Shaping a nanobody against an Acidithiobacillus nucleotidyltransferase domain protein

The target was a polymerase beta nucleotidyltransferase domain-containing protein from Acidithiobacillus, or possibly one domain of it: MHIHGQTLGKALRSQAKAQAQSMRNQIREQLVPAVAQYLPIESVWVFGSVARNEPSTNSDADVLLMLAAEIDEKTVFRSIRKALRDADLSFSCDVIAWTPKGYADRSSSQIAFFTEIMKERILLWESTNNRQNQYAG

The starting binder was a 117-residue nanobody: EVQLVESGGGLVQPGGSLRLSCVGSGRTFSRNSVGWYRQAPGQEPEFLARIFIDGDIFYADSVKGRFTISRDLAKSTVYLQMDYLKPEDTAVYYCNAILTRNAREAWGQGTQVTVSS

A model of the two together, with the target as the first chain:
Amino acid sequence: MHIHGQTLGKALRSQAKAQAQSMRNQIREQLVPAVAQYLPIESVWVFGSVARNEPSTNSDADVLLMLAAEIDEKTVFRSIRKALRDADLSFSCDVIAWTPKGYADRSSSQIAFFTEIMKERILLWESTNNRQNQYAG
Amino acid sequence: EVQLVESGGGLVQPGGSLRLSCVGSGRTFSRNSVGWYRQAPGQEPEFLARIFIDGDIFYADSVKGRFTISRDLAKSTVYLQMDYLKPEDTAVYYCNAILTRNAREAWGQGTQVTVSS
Repeated sequence: MHIHGQTLGKALRSQAKAQAQSMRNQIREQLVPAVAQYLPIESVWVFGSVARNEPSTNSDADVLLMLAAEIDEKTVFRSIRKALRDADLSFSCDVIAWTPKGYADRSSSQIAFFTEIMKERILLWESTNNRQNQYAG
Repeated sequence: EVQLVESGGGLVQPGGSLRLSCVGSGRTFSRNSVGWYRQAPGQEPEFLARIFIDGDIFYADSVKGRFTISRDLAKSTVYLQMDYLKPEDTAVYYCNAILTRNAREAWGQGTQVTVSS
């Protein structure tokens, strides 16, 4: 039977993918609404192993917040802590947040960390400020 | 379910002031961030100001210094004080709340503000 080793490897990749999808769903359903109560978010993304469908058993999720306004770092840090507490996720998150200026500066510099995030990130949520028809109903 | 009702709109002369109110159902404003938007005919909605559940406030540059958002949690009400009004402030003004589930938005029906001599 030539299938056993390939079947096990496929099963493990499928399990990791299912775990990654479950983590992304929790972020979308629990973390995003919590952050929206404290910070003006434009969009929320995952990157890293969860975006690659490769989380290990105890992986943290890597989350990027794109902010809609300039906010000092201490306020952002406090707001993320409050949001993580309120979200009550079943796993830990490493959350980074970029202001419009912070994004522009990183985009101009094109450092490897920025480039890797932009290549692998997956959009989980985007602001509805431009969706006027949702207002009616 | 969150229900929001705006009031306080009307006709005002340039340079005048108005205070808009947004009354929410239940404990909406202690648990949800609330913002003000406006929309003139044929235009996209414009963000004006938002107050977050911990009291932080953000304003759009176009109204900073002229508009002030505030809240009274006991009355379940958020206010938008608008000073030094200009004809270009003419629009329907809406309040909105970002819900704690799925980050969906609840909107009021709007209140008309007309700035004209």

Numbering runs sequentially along each chain, not by an antibody scheme. All structures and binding effects here were computed rather than measured.

The site centered on the target's helical residues A36, Q37 and Y38 and the loop after them, L39 and P40. All three of the binder's CDR loops hydrogen-bonded to target Q37 through their backbones. CDR2 also reached target I71 and K82, CDR3 lay against target V32, P33 and W125, and the framework met the target's C-terminal stretch. Each candidate was built on the best design so far, its parent, and compared with it.

As a result of R31T/I98V, predicted affinity decreased. In the parent, R31 in CDR1 only grazed target Q37, while I98 in CDR3 rested on target A36 and bonded to Q37 through its backbone. Valine is one carbon smaller and may have filled that space less well, but the candidate had no reliable pose to confirm this. The parent stayed.

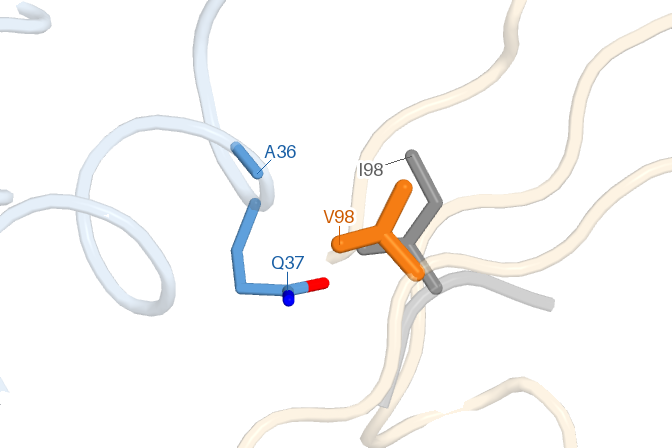
I98V is shown beside target A36 and Q37, with the old side chain gray, the new one orange and target residues blue. Each close-up shows one of several predicted models, with close polar atoms joined by dashes; the text counts only contacts that most of the models share.

When D54I/A103W was introduced, binding was predicted to weaken sharply, and the pair was dropped. D54 in CDR2 had leaned on target Y38 and formed a salt bridge with K82, which isoleucine cannot make. A103 in CDR3 had nestled against target V32, P33 and W125, where tryptophan may be too bulky. No dependable pose emerged, and either change could have been responsible.

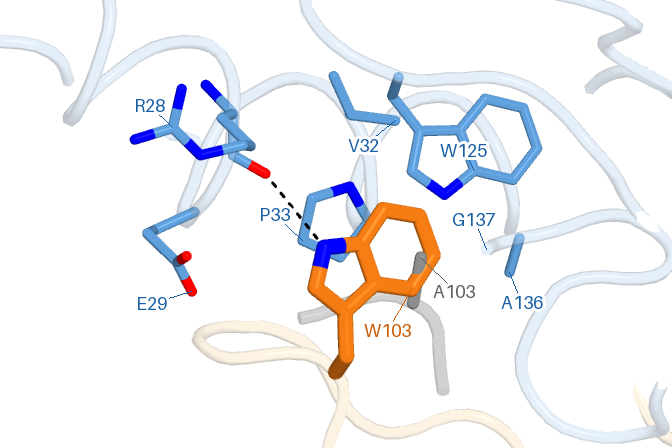
A103W is shown with target R28, E29, V32, P33 and W125.

R31K/F58M was a large predicted gain for binding and became the parent. K31 brushed target Q37 just as arginine had. In CDR2, the flexible M58 kept phenylalanine's contact with target P40 but exchanged I71 for A69. Binder I98 gained packing against target Q37, while binder S33 lost its hydrogen bond to target A36 and the framework lost packing against target Y135. These mixed shifts did not readily explain so large a gain.

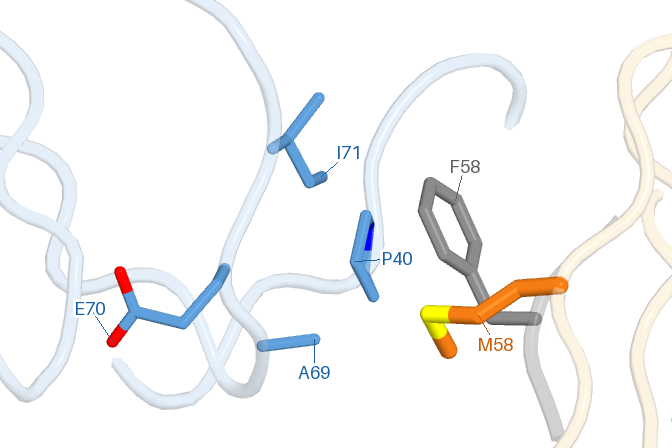
F58M is shown with target P40, A69, E70 and I71.

With I98V/L99P, the binder's modelled hold loosened greatly, so the parent remained. Both original CDR3 residues had hydrogen-bonded to target Q37 through their backbones. Proline lacks an amide hydrogen and restricts backbone geometry, so it may have distorted this stretch while valine trimmed the packing next door. The candidate could not be placed on the target with confidence.

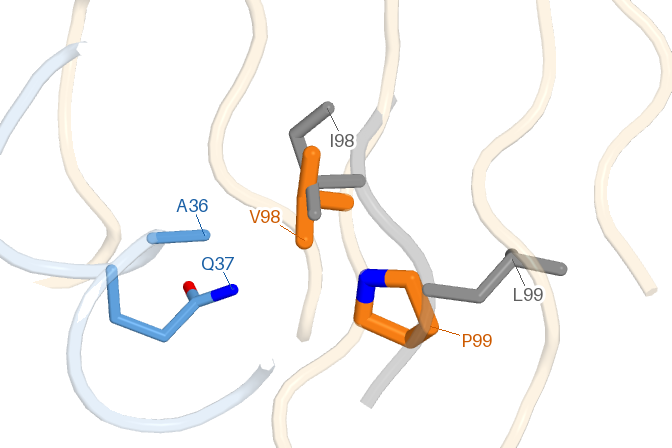
I98V/L99P is shown beside target A36 and Q37.

Relative to the parent, F52M/M58H was predicted to strongly favor complex formation, and both changes were carried forward. In CDR2, M52 retained contact with target Q37, Y38 and L39 but gave up P40, while H58 lay against target P40 and I71. The binder shifted, bringing framework F47 onto target P40 and A68 and restoring the bond from binder S33 to target A36, at the cost of some CDR3 contact with Q37. Removing the rigid ring at position 52 may have allowed this reseating, though neither change was tested alone.

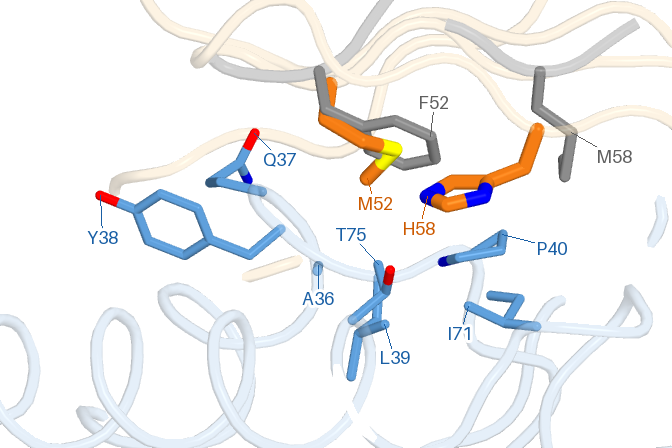
F52M/M58H is shown with target A36 through P40, I71 and T75.

Computed affinity fell steeply as a result of N32Y/L99I, which was discarded. Binder N32 and L99 had only skimmed the target around Q37, and neither replacement made a lasting contact. Binder I98 also lost its packing against target W125. Such peripheral residues may matter by shaping their loops, since the contacts alone explained little.

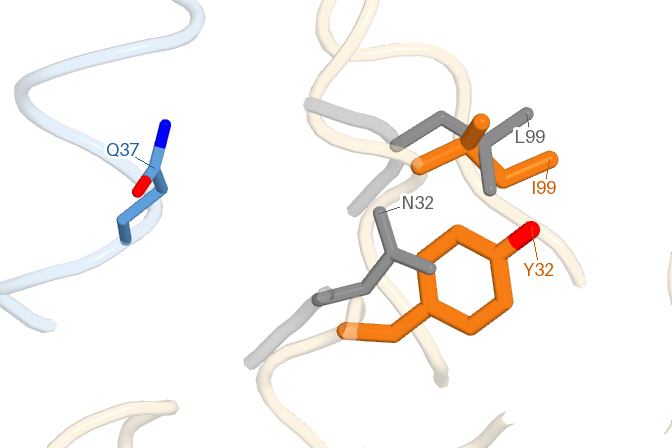
N32Y/L99I is shown near target Q37.

Introducing I53T/I98M was expected to weaken binding greatly, and the parent was kept. In CDR2, T53 preserved the backbone pairing with target Q37 and added a hydrogen bond, but lost isoleucine's packing against target Y38. M98 made the same contacts as I98. Elsewhere, binder A103 lost touch with target P33, and binder D61 approached the like-charged target E70. Lost nonpolar contact and charge repulsion plausibly outweighed the extra bond.

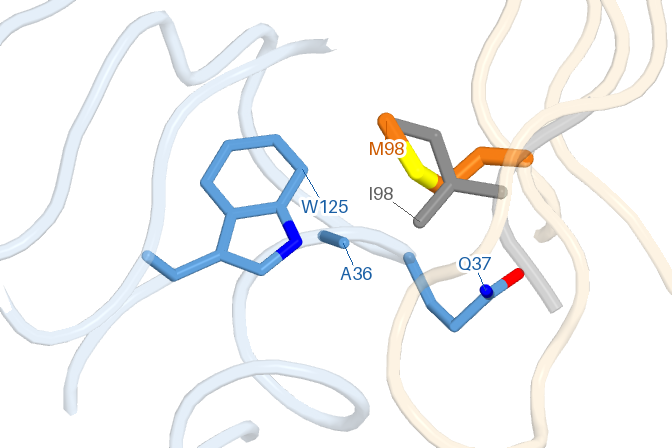
I98M is shown with target A36, Q37 and W125.

M52F/I53L was a heavy predicted loss for binding and was set aside. The parent's M52 and I53 had together covered target Q37, Y38 and L39. Phenylalanine had been accommodated in earlier designs but might not suit the shifted pose, and leucine branches farther from the backbone than isoleucine. Without a trustworthy pose, both explanations remained tentative.

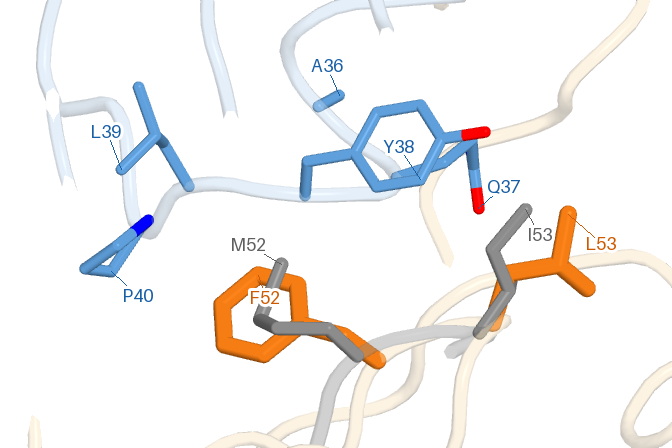
M52F/I53L is shown along target A36 through P40.

With K31R/A103G, the predicted grip on the target loosened, leaving the parent in place. Binder position 31 stayed at the fringe of target Q37. G103 kept a backbone hydrogen bond to target W125 but lost alanine's packing against V32, P33 and W125, and binder T100 lost contact with target Q37. The missing methyl group in that hydrophobic patch seemed the likelier cause, although the return to arginine may have contributed.

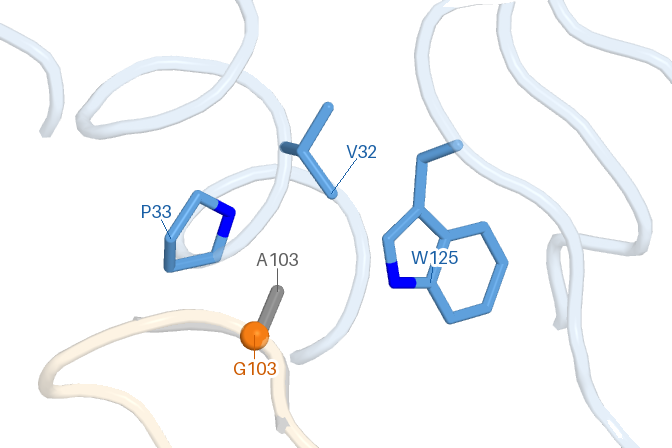
A103G is shown with target V32, P33 and W125.

Compared with the parent, S33Y/I53G appeared in the predictions to strongly disfavor the complex, and it was not kept. The small S33 in CDR1 had sat against target Q37 and hydrogen-bonded to the backbone of A36, probably leaving little room for tyrosine. Glycine at binder position 53 removed the side chain that covered target Q37 and Y38. No convincing pose was found.

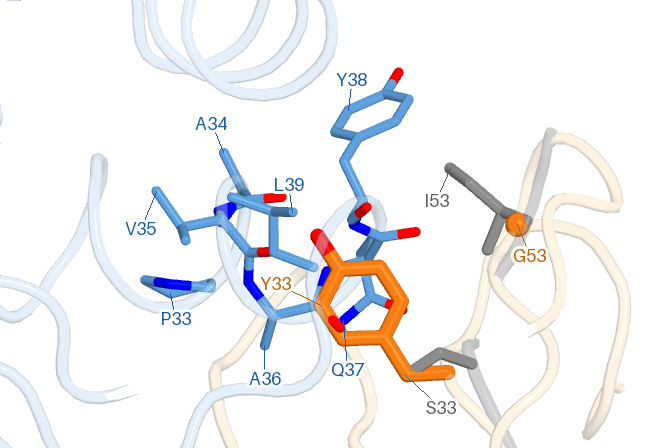
S33Y/I53G is laid onto the parent's pose beside target P33 through L39.

As a result of I57T/T100A, predicted affinity increased, and this candidate became the parent. Position 57 in CDR2 made no consistent target contact with either side chain, and A100 in CDR3 rested on target Q37 as threonine had. The contacts did not account for the improvement, which might reflect subtler effects on loop shape.

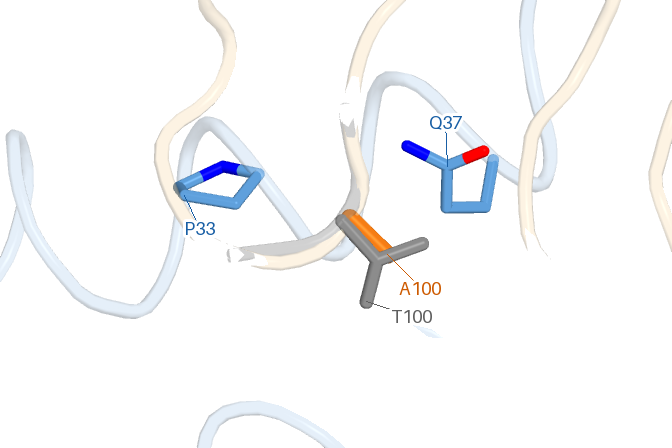
T100A is shown with target P33 and Q37.

When A100F/A103W was introduced, modelled binding weakened drastically, and the parent stood. Both CDR3 rings found more to touch: F100 added target P33, A34 and D86, while W103 added target E29 and a hydrogen bond to the backbone of R28. However, position 103 lost its backbone bond to target W125, binder E105 lost contacts with target S127 and T128, and binder D54 came off target Y38. The extra bulk probably pried neighboring contacts apart.

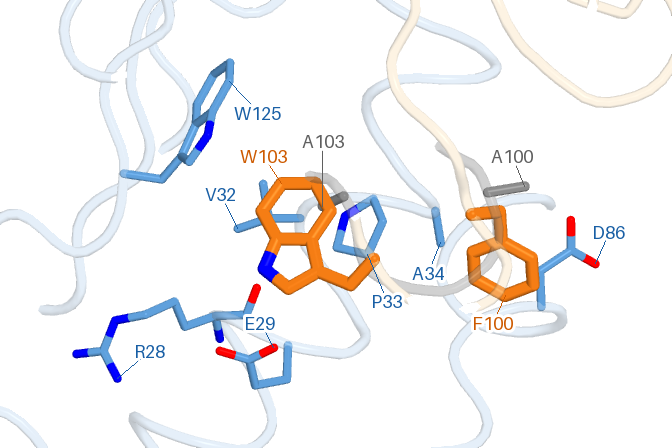
A100F/A103W is shown with the parent laid onto the new pose, near target R28, E29, P33, D86 and W125.

I53M/L99Y was a predicted loss for binding and was dropped. M53 kept the backbone pairing with target Q37 and the packing against Q37 and Y38, while binder Y99 only grazed Q37. Binder M52 and W107 even gained contacts, with target P40 and T128 respectively. The cause was unclear, though methionine's flexibility may have cost something where isoleucine had fitted.

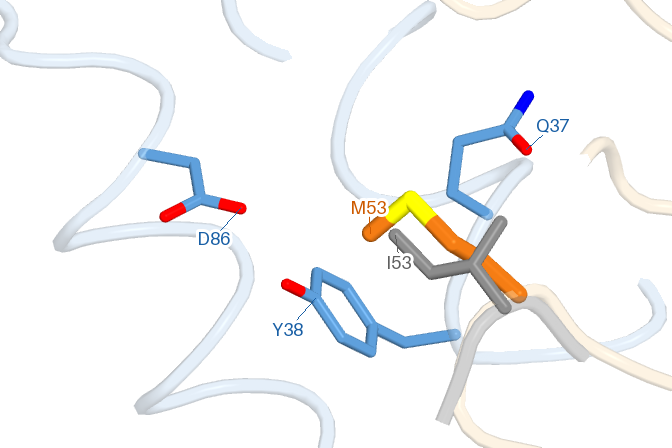
I53M is shown with target Q37, Y38 and D86.

With H58F/A100T, the computed hold was essentially unchanged, so the parent was retained. F58 covered target P40 and I71 as histidine had and also reached T75, while binder T100 stayed against target Q37. Either ring seemed acceptable at position 58, although a benefit from one change could have masked a cost from the other.

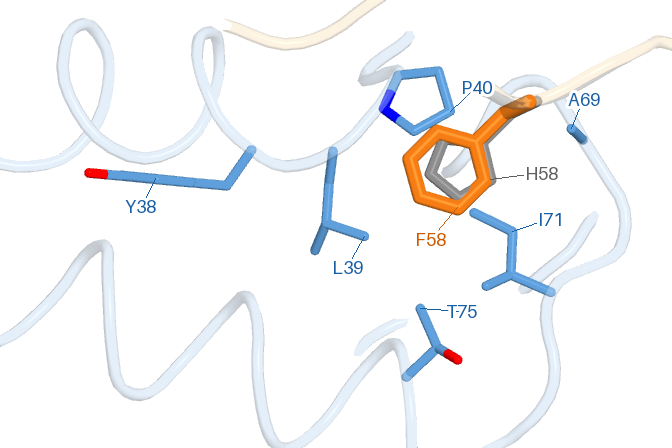
H58F is shown with target P40, A69, I71 and T75.

Relative to the parent, A100G/E105L was predicted to disfavor complex formation and was not adopted. In CDR3, L105 still lay against target W125 and S127 but could not reproduce glutamate's hydrogen bonds to S127 and T128. Binder G100 lost the packing against target Q37, and framework P45 and W107 lost contacts with target N129 and T128 respectively. This hydroxyl-rich target loop probably prefers a polar partner, though the glycine may have shared the blame.

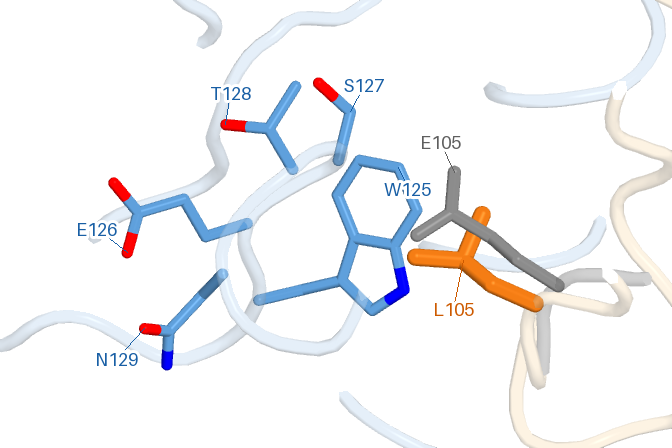
E105L is shown along target W125 through N129.

The best design overall carried R31K/F52M/I57T/F58H/T100A and was predicted to bind far better than the start, with a confidently modelled interface: EVQLVESGGGLVQPGGSLRLSCVGSGRTFSKNSVGWYRQAPGQEPEFLARIMIDGDTHYADSVKGRFTISRDLAKSTVYLQMDYLKPEDTAVYYCNAILARNAREAWGQGTQVTVSS

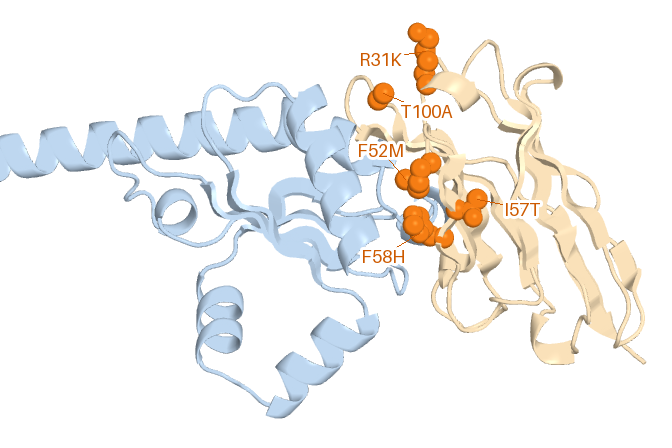
The final complex is shown with the target pale blue, the binder pale orange and the side chains that differ from the start as orange spheres.

The predictions favor a binder that surrounds target Q37 with backbone hydrogen bonds from positions 33, 53 and 98, with a small serine at 33 and isoleucines at the other two. In CDR2, they favor a flexible methionine at 52 along target Q37 to L39, an aspartate at 54 facing target K82, and histidine or perhaps phenylalanine at 58 over target P40 and I71, supported by framework F47. In CDR3, they favor a small side chain at 100, alanine at 103 against target V32, P33 and W125, and glutamate at 105 to bond with target S127 and T128.

Because changes came in pairs, these preferences at single positions are inferences. The predictions argue against bulky rings at binder positions 33, 100 and 103, glycine where a side chain supplied packing, proline at 99, and nonpolar replacements for the acids at 54 and 105. On this target, a close fit that preserved the existing hydrogen bonds and packing fared better than bulk that simply reached more residues.